Designing a minibinder against toxin RelG

The target is toxin RelG from Cyanobacteriota: MDYSIKISKSVQKQIDNLPNPIKSRILEKIKDLSIEPRPSGVVELKNSDYEYRLPVGDYRVRYEIDDPKQAILILQCKHRKDVYR

The starting binder is: MSEKELFKEIRKFLKKKLKENPLYSSEEASKLGEEVAKEASKKFKVSLSWSKYEITIGGKDYFLFLFFLPDKKGNEATMFMIAAPIEKKENQ

Backbone model:
């Protein structure tokens, strides 16, 4: 059963502002999360049981998984240099 | 109404239109995205927004349609993602 993808307006803008070809890769990876919410290479964040960071080149997609609702919330999509700002 | 039923109808409508009119250009894709969002919004009494991107998967080019269903809280949306191939006209 596929997971639903939830996204905020601010993250929609972050994705829209991405340069190609990285935008294509990030959108493909997000689409793949609906089928496999914990793909290989994902990093579980230590401060949460359900927050993850997916590296895509120099960018990071941070997201939450709600397994009971089978939903994924995309929290942030930023260049790794901007993650700590 | 469930989000899965809405997504199923969006896919069904989009696939029907693609069978009749394959996509060769961004203008054609924009007309299709608008038509699908309008029809699905009317049928399910919701307010869909949408965007599209050109993407490459496995060396093939697609228009990726994103349809957004806002939630009751107002700050988030469910995003439905559908890829449609970009057809190429025979050229020299």
């Amino acid at each position: 059963m596929d997971y639903s993808i939830k996204i905020s307006k601010s993250v929609q803008k972050q994705i829209d502002n991405l340069p190609n070809p990285i935008k294509s890769r990030i959108l493909e990876k997000i689409k793949d999360l609906s089928i496999e919410p914990r793909p290989s290479g994902v990093v579980e964040l230590k401060n949460s049981d359900y927050e993850y960071r997916l590296p895509v080149g120099d960018y990071r997609v941070r997201y939450e998984i709600d397994d009971p609702k089978q939903a994924i919330l995309i929290l942030q999509c930023k260049h790794r240099k901007d993650v700590y700002r | 109404m469930s989000e899965k039923e809405l997504f199923k109808e969006i896919r069904k409508f989009l696939k029907k239109k693609l069978k009749e009119n394959p996509l060769y250009s961004s203008e054609e894709a924009s007309k299709l995205g608008e038509e699908v969002a309008k029809e699905a919004s009317k049928k399910f009494k919701v307010s869909l927004s949408w965007s599209k991107y050109e993407i490459t998967i496995g060396g093939k080019d697609y228009f990726l349609f994103l349809f957004f269903l806002p939630d009751k809280k107002g700050n988030e949306a469910t995003m439905f993602m559908i890829a449609a191939p970009i057809e190429k006209k025979e050229n020299q």

None of these binders was made or assayed, so every structure and binding effect here is a computed prediction.

1. What does Lys4Gln/Leu66Val/Thr78Phe do to the starting binder? Lys4 rests against target Met1, Leu66 has no lasting contact, and Thr78 hydrogen-bonds to target Lys6. The variant is predicted to bind worse. Phe78 lies against target Ser4 and Lys6 but cannot keep the hydrogen bond. The binder's Glu3 also loses its salt bridge to Lys6, and its Asp71 gaining one apparently does not compensate.

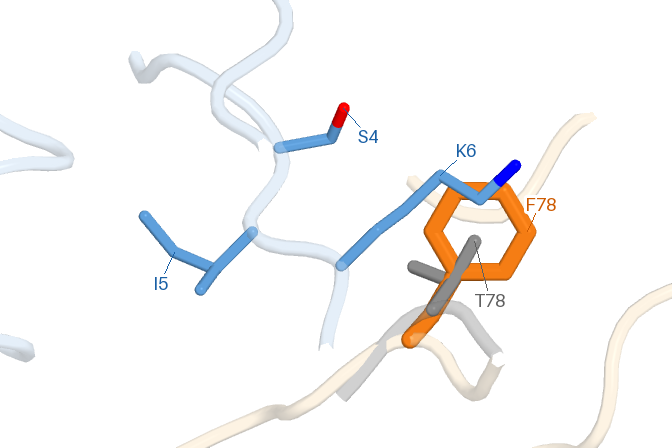
Thr78Phe beside target Ser4, Ile5 and Lys6, with the old side chain gray, the new one orange and target residues blue. In every panel, a dashed line is a polar contact in that particular model; only those that persist from model to model count as bonds in the text.

2. How does Lys4Phe/Leu64Ala/Ala77Gln fare? Besides Lys4, it alters Leu64, which meets target Leu27, and Ala77, whose backbone pairs with target Ile7. Predicted affinity decreases sharply. Gln77 keeps the pairing and hydrogen-bonds to target Gln12, but Phe4 and Ala64 fall out of contact. Alanine probably leaves a hydrophobic gap beside the target's helix.

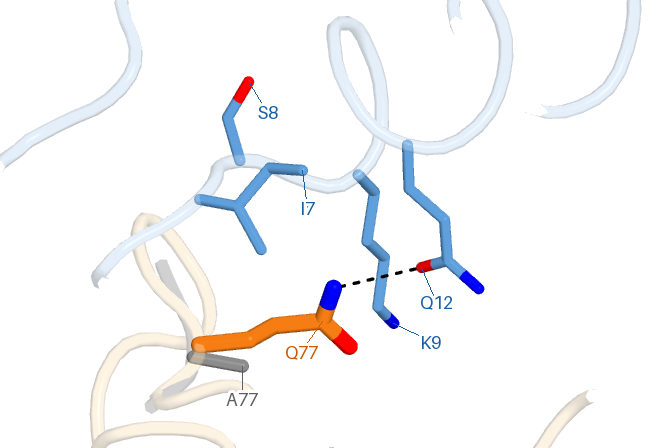
Ala77Gln with target Ile7, Ser8, Lys9 and Gln12.

3. What follows from Glu3Gln/Tyr53Phe/Thr78Phe? Glu3 and Thr78 both engage target Lys6, while Tyr53 hydrogen-bonds to target Asp16 and lies against Lys23 and Leu27. These edits are predicted to diminish binding greatly. Gln3 and Phe78 lose the target, and Phe53 keeps only Leu27. Removing a charge and two hydroxyls likely strips away the polar links that position the binder.

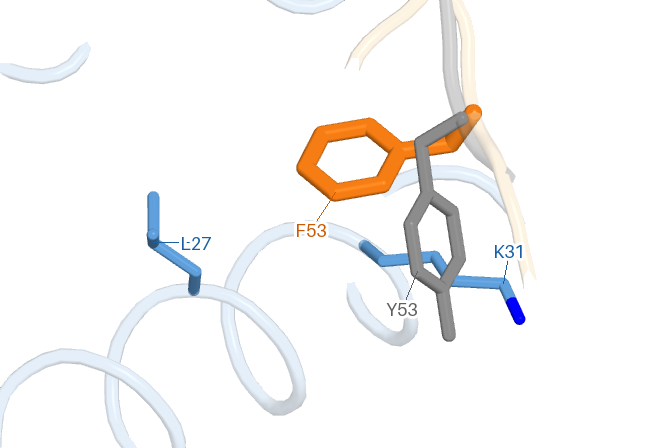
Tyr53Phe with target Leu27 and Lys31, the old binder superimposed on the new pose.

4. What about Glu3Asp/Thr56Ile/Glu76Thr? Glu3 forms a salt bridge with target Lys6, Thr56 grazes target Ser24, and Glu76 leans on target Leu73. This design is predicted to bind better and becomes the running best. Asp3 keeps the bridge, Ile56 makes a backbone hydrogen bond to Ser24, and Thr76 settles against target Ile7 and Ser8. Both new β-branched residues favor strands, which may steady the binder's sheet.

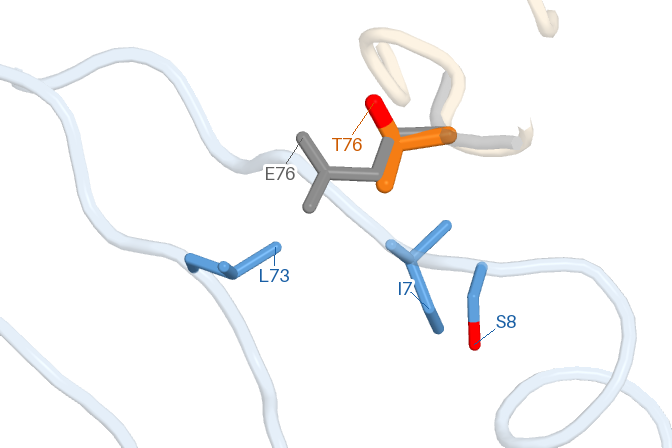
Glu76Thr with target Ile7, Ser8 and Leu73.

5. Where does Lys4Val/Tyr53Arg/Met79His lead? Lys4 now hydrogen-bonds to target Gln70, Tyr53 still holds target Asp16, and Met79, in the third strand, pairs with target Ile5 and covers Ile7. The variant is predicted to bind far worse. No reliable complex emerges, so contacts cannot explain it, though arginine and histidine plausibly suit the hydrophobic surface around target Leu27 and Ile7 poorly.

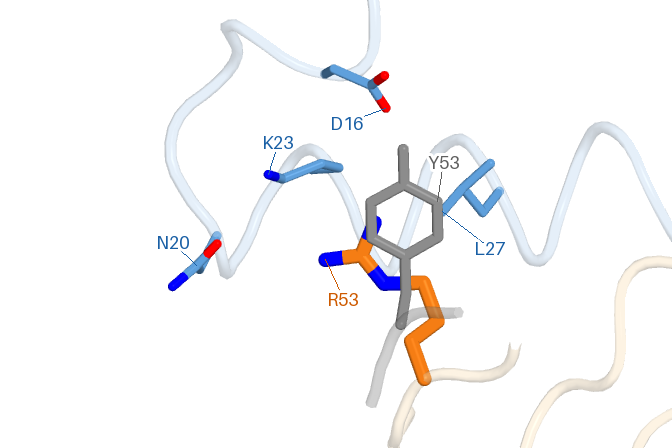
Tyr53Arg with target Asp16, Asn20, Lys23 and Leu27.

6. What is the effect of Leu64Val/Phe68Trp/Asn75Asp? In the second strand, Leu64 touches target Leu27 and Lys31, and Phe68 touches target Ile7 and Gln12. The loop residue Asn75 skims target Ile7 through Lys9. Predicted affinity decreases steeply, and the binder's placement becomes uncertain. Valine may be too short or tryptophan too bulky, but there are no dependable contacts to check.

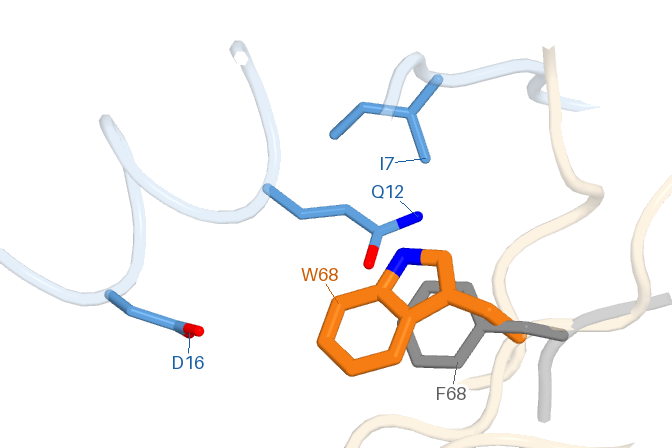
Phe68Trp with target Ile7, Gln12 and Asp16.

7. How does Asp3Ser/Glu54Asp/Ile56Val/Ala77Val compare? Asp3 bridges to target Lys6, Glu54 brushes target Ser24, and the backbones of Ile56 and Ala77 bond to target Ser24 and Ile7 respectively. The combination is predicted to diminish binding. The Ser24 bond passes to Asp54 and Val77 adds contact with Ile7, but the salt bridge goes and the binder's Thr76 leaves target Ser8. Those losses may outweigh the gain.

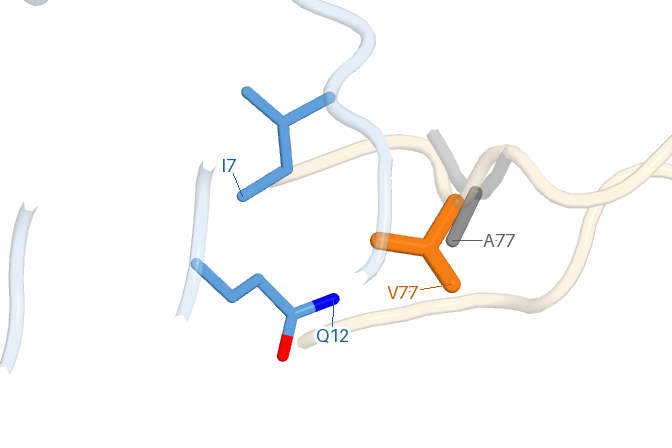
Ala77Val with target Ile7 and Gln12.

8. What happens with Ile55Tyr/Asn75Ile/Met79Val? Ile55 sits against target Ser24, Asn75 is peripheral, and Met79 meets target Ile5 and Ile7. Predicted affinity decreases. Tyr55 and Val79 keep their partners, yet the binder's Asp3 loses target Lys6 and its Met81 loses target Ile30. The shorter valine may let the third strand sit differently.

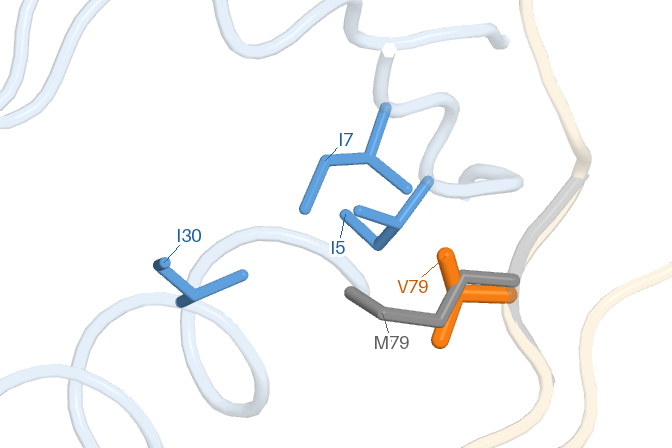
Met79Val with target Ile5, Ile7 and Ile30.

9. What comes of Asp71Gln/Asn75Ser/Met79Trp/Met81Val? Along with Asn75 and Met79, it replaces Asp71, salt-bridged to target Lys6, and Met81, which spans target Leu27, Ile30 and Lys31. The design is predicted to bind much worse, with no trustworthy docked structure. Losing the charge could contribute, as could trading flexible methionines for a rigid ring and a short branch.

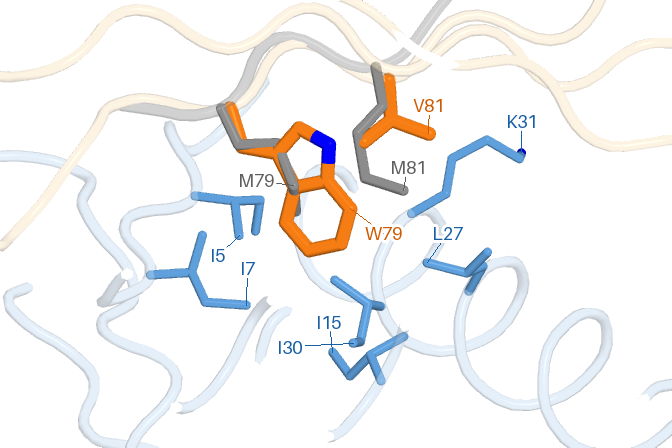
Met79Trp/Met81Val with target Ile5, Ile7, Ile15, Leu27, Ile30 and Lys31.

10. How does Tyr53Phe/Phe68Asn/Asn75Asp/Ala77Phe turn out? Tyr53 bonds to target Asp16, Phe68 and Ala77 both meet target Ile7, and Asn75 passes lightly by it. A large decrease in predicted affinity follows. Phe77 reaches target Lys9, but Phe53 cannot bond to Asp16, and Asn68 loses Ile7 and only grazes target Gln12. A small polar side chain seems a poor cover for this patch.

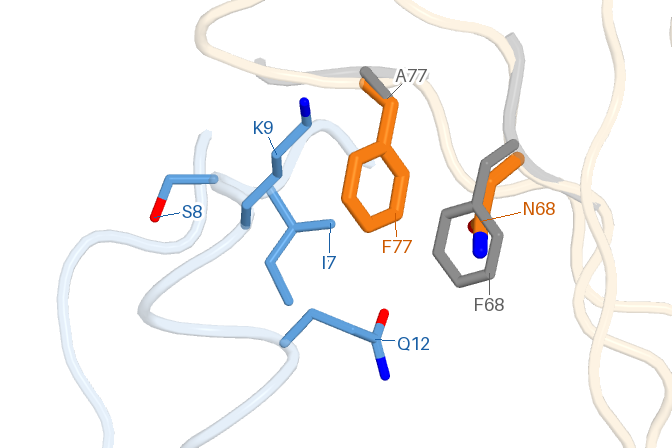
Ala77Phe/Phe68Asn with target Ile7, Ser8, Lys9 and Gln12.

11. What does Arg11Glu/Ser51Lys/Leu64Met bring? Arg11 and Ser51 have no lasting target contacts, while Leu64 touches target Leu27 and Lys31. These edits are predicted to boost binding and enter the running best. Met64 keeps both partners, Lys51 comes near target Asp16, and the binder's Tyr53 fits more closely against that aspartate. Charge complementarity or methionine's flexibility may help, though neither is isolated.

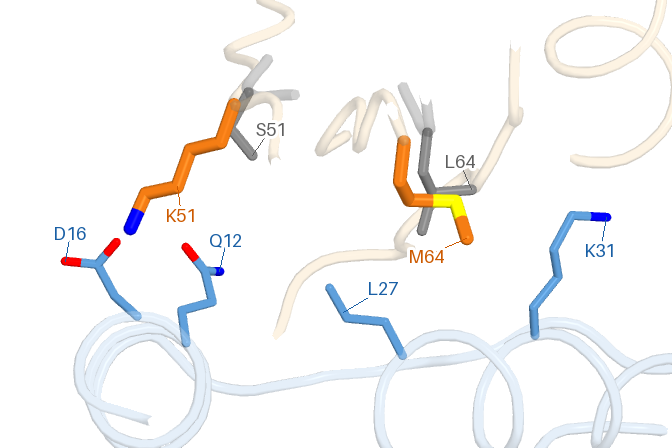
Leu64Met/Ser51Lys with target Gln12, Asp16, Leu27 and Lys31.

12. What does Phe7Ser/Tyr53Phe/Phe68Leu change? The binder's Phe7 is clear of the target, Tyr53 holds target Asp16, and Phe68 covers target Ile7 and Gln12. The variant is predicted to bind worse. Phe53 retains target Lys23 and Leu27 but loses Asp16, and Leu68 reaches only Gln12. As in trial 10, the hydroxyl at 53 and the ring at 68 look valuable.

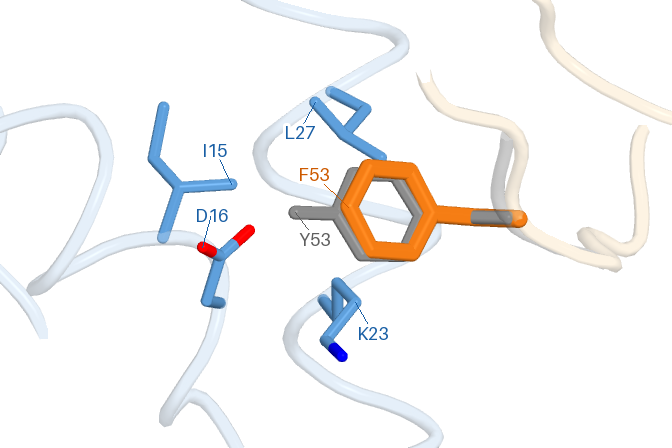
Tyr53Phe with target Ile15, Asp16, Lys23 and Leu27.

13. What results from Leu32Ala/Asp71Glu/Ala77Ser/Ala83Glu? Leu32 is off the interface, Asp71 bridges to target Lys6, Ala77 pairs with target Ile7, and Ala83 just reaches target Lys31. Predicted affinity increases, making this the running best. Ser77 preserves the pairing, Glu71 lies along Lys6 while keeping the bridge, and Glu83 rests against Lys31. Long acidic side chains plausibly suit these lysines, even though the binder's Asp3 and Met64 let go of them.

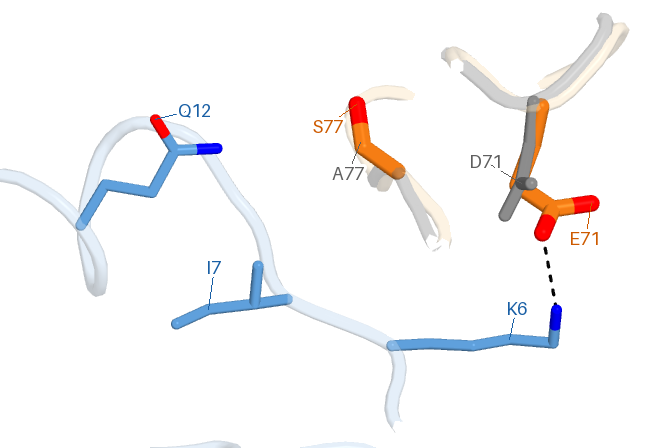
Ala77Ser/Asp71Glu with target Lys6, Ile7 and Gln12.

14. How does the aromatic set Glu11Trp/Ile55Tyr/Phe68Tyr/Met81Phe perform? Glu11 has no regular partner, Ile55 meets target Ser24, Phe68 target Ile7 and Gln12, and Met81 target Leu27, Ile30 and Lys31. It is predicted to diminish binding. The new rings keep those contacts, but the binder's Ile56 loses its bond to Ser24 and its Met64 shifts from Leu27 to Lys31. Added bulk may displace the sheet.

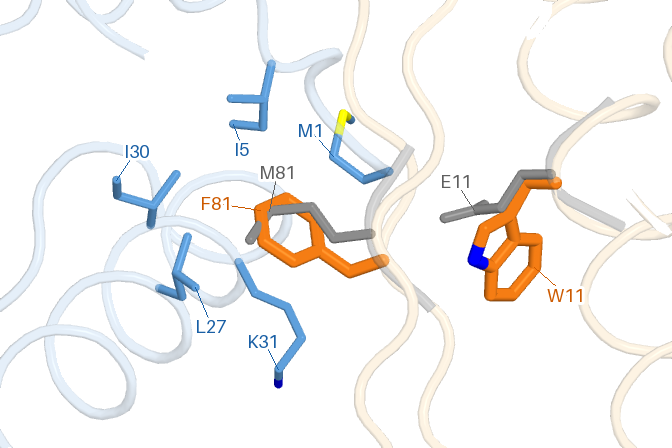
Met81Phe/Glu11Trp with target Met1, Ile5, Leu27, Ile30 and Lys31.

15. What about Lys4Ile/Leu66Tyr/Thr76Asn? Lys4 brushes target Met1 and Gln70, Leu66 grazes target Leu27, and Thr76 lies against target Ile7 and Ser8. The design is predicted to bind far worse. Ile4 meets Gln70 and Asn76 keeps only Ile7. Tyr66 takes over Leu27 from the binder's Met64, and the bond from its Ile56 to target Ser24 disappears. Crowding is possible, though the contacts hardly explain so large a drop.

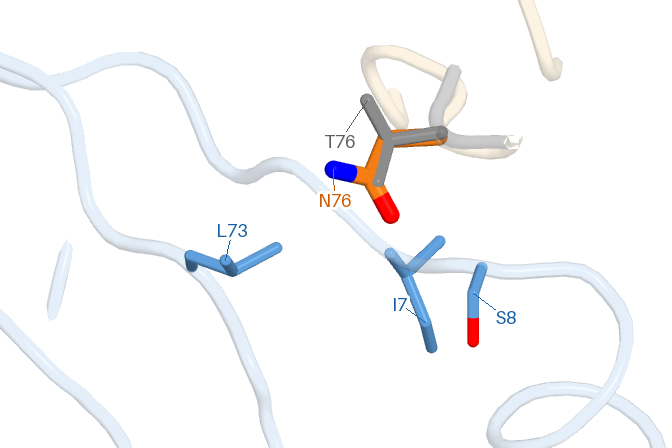
Thr76Asn with target Ile7, Ser8 and Leu73.

16. Where does Lys72Glu/Asn75Asp/Thr76Glu/Met81Leu leave things? Lys72 has no regular partner, Asn75 and Thr76 lie near target Ile7 and Ser8, and Met81 spans target Leu27, Ile30 and Lys31. Predicted affinity is essentially unchanged, so the running best stands. Glu76 returns to target Leu73, and the binder's Thr78 loses its bond to target Lys6. Leu81 gives up Leu27, but the binder's Leu66 moves in, perhaps compensating.

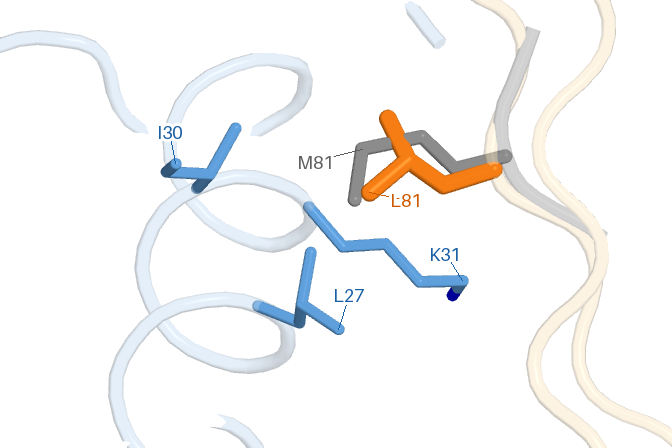
Met81Leu with target Leu27, Ile30 and Lys31.

17. What does Phe7Gly/Glu11Ala/Glu34Lys/Asp61Glu do? Of these binder residues, only Phe7 now touches the target, at Ser4. The variant is predicted to bind about as well and is not carried forward. None of the new residues holds a target contact, suggesting that the Ser4 contact contributes little.

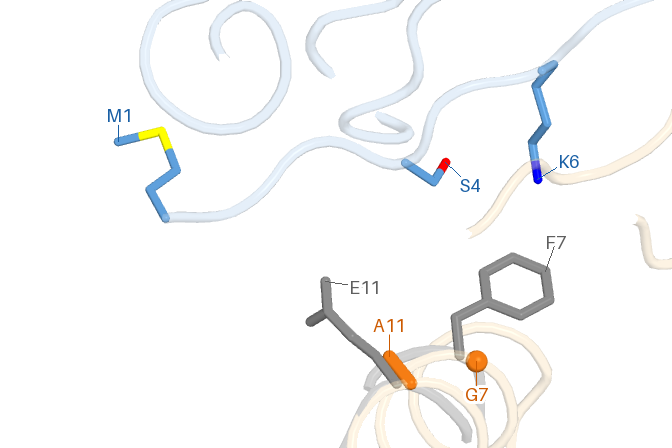
Phe7Gly/Glu11Ala with target Met1, Ser4 and Lys6.

18. What is the effect of Lys4Met/Met64Leu/Glu83Arg? Lys4 skims target Met1 and Gln70, Met64 touches target Leu27, and Glu83 target Lys31. Predicted affinity decreases. Met4 meets Gln70, Leu64 keeps Leu27, and Arg83 forms a salt bridge with target Glu28. However, the binder's Ile56 loses target Ser24 and its Met81 loses target Ile30, so new charge pairs may come at the expense of fit.

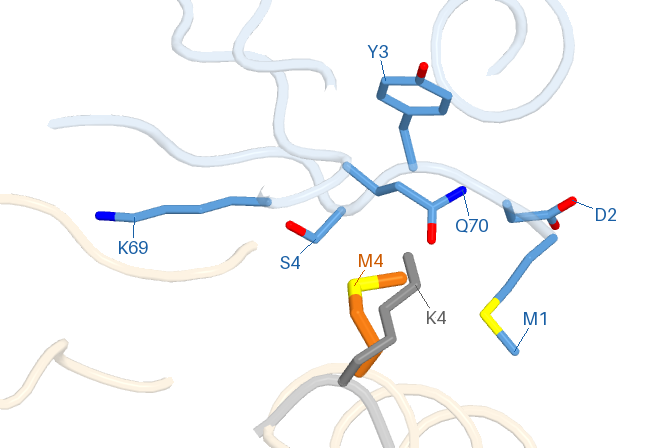
Lys4Met with target Met1, Asp2, Tyr3, Ser4, Lys69 and Gln70.

The best design overall comes from trial 13 and also carries the edits of trials 4 and 11. It has a confidently modelled interface and is predicted to bind far better than the start.

Its sequence is: MSDKELFKEIEKFLKKKLKENPLYSSEEASKAGEEVAKEASKKFKVSLSWKKYEIIIGGKDYFMFLFFLPEKKGNTSTMFMIEAPIEKKENQ

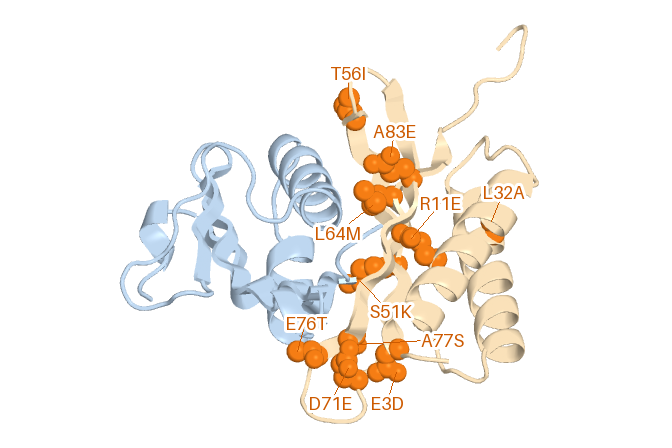
The final complex, with the target pale blue, the binder pale orange and side chains that differ from the start as orange spheres.

Because edits always came in groups, preferences at single positions are inferences. The predictions favor a binder whose third strand pairs with the target's strand, with the backbones of binder positions 77 and 79 bonding to target Ile7 and Ile5. Small alanine or serine suits 77, and methionine suits 79. Threonine fits at 76 and 78, although glutamate is tolerated at 76.

Over the target's hydrophobic surface, they favor phenylalanine at binder position 68 against Ile7, and flexible aliphatic side chains facing Leu27 and Ile30: methionine or leucine at 81, and preferably methionine at 64. Binder Tyr53 supplies both a ring for target Lys23 and Leu27 and a hydroxyl for Asp16, while Ile55 and Ile56 hold target Ser24. Glutamates at binder positions 71 and 83 complement target Lys6 and Lys31.

The predictions argue against removing Tyr53's hydroxyl, shortening 64, replacing Phe68 or Met79, and adding aromatic bulk at 55, 66, 77, 78 or 81. Every variant that replaces binder Lys4 also has lower predicted affinity, although its modest contacts do not show why.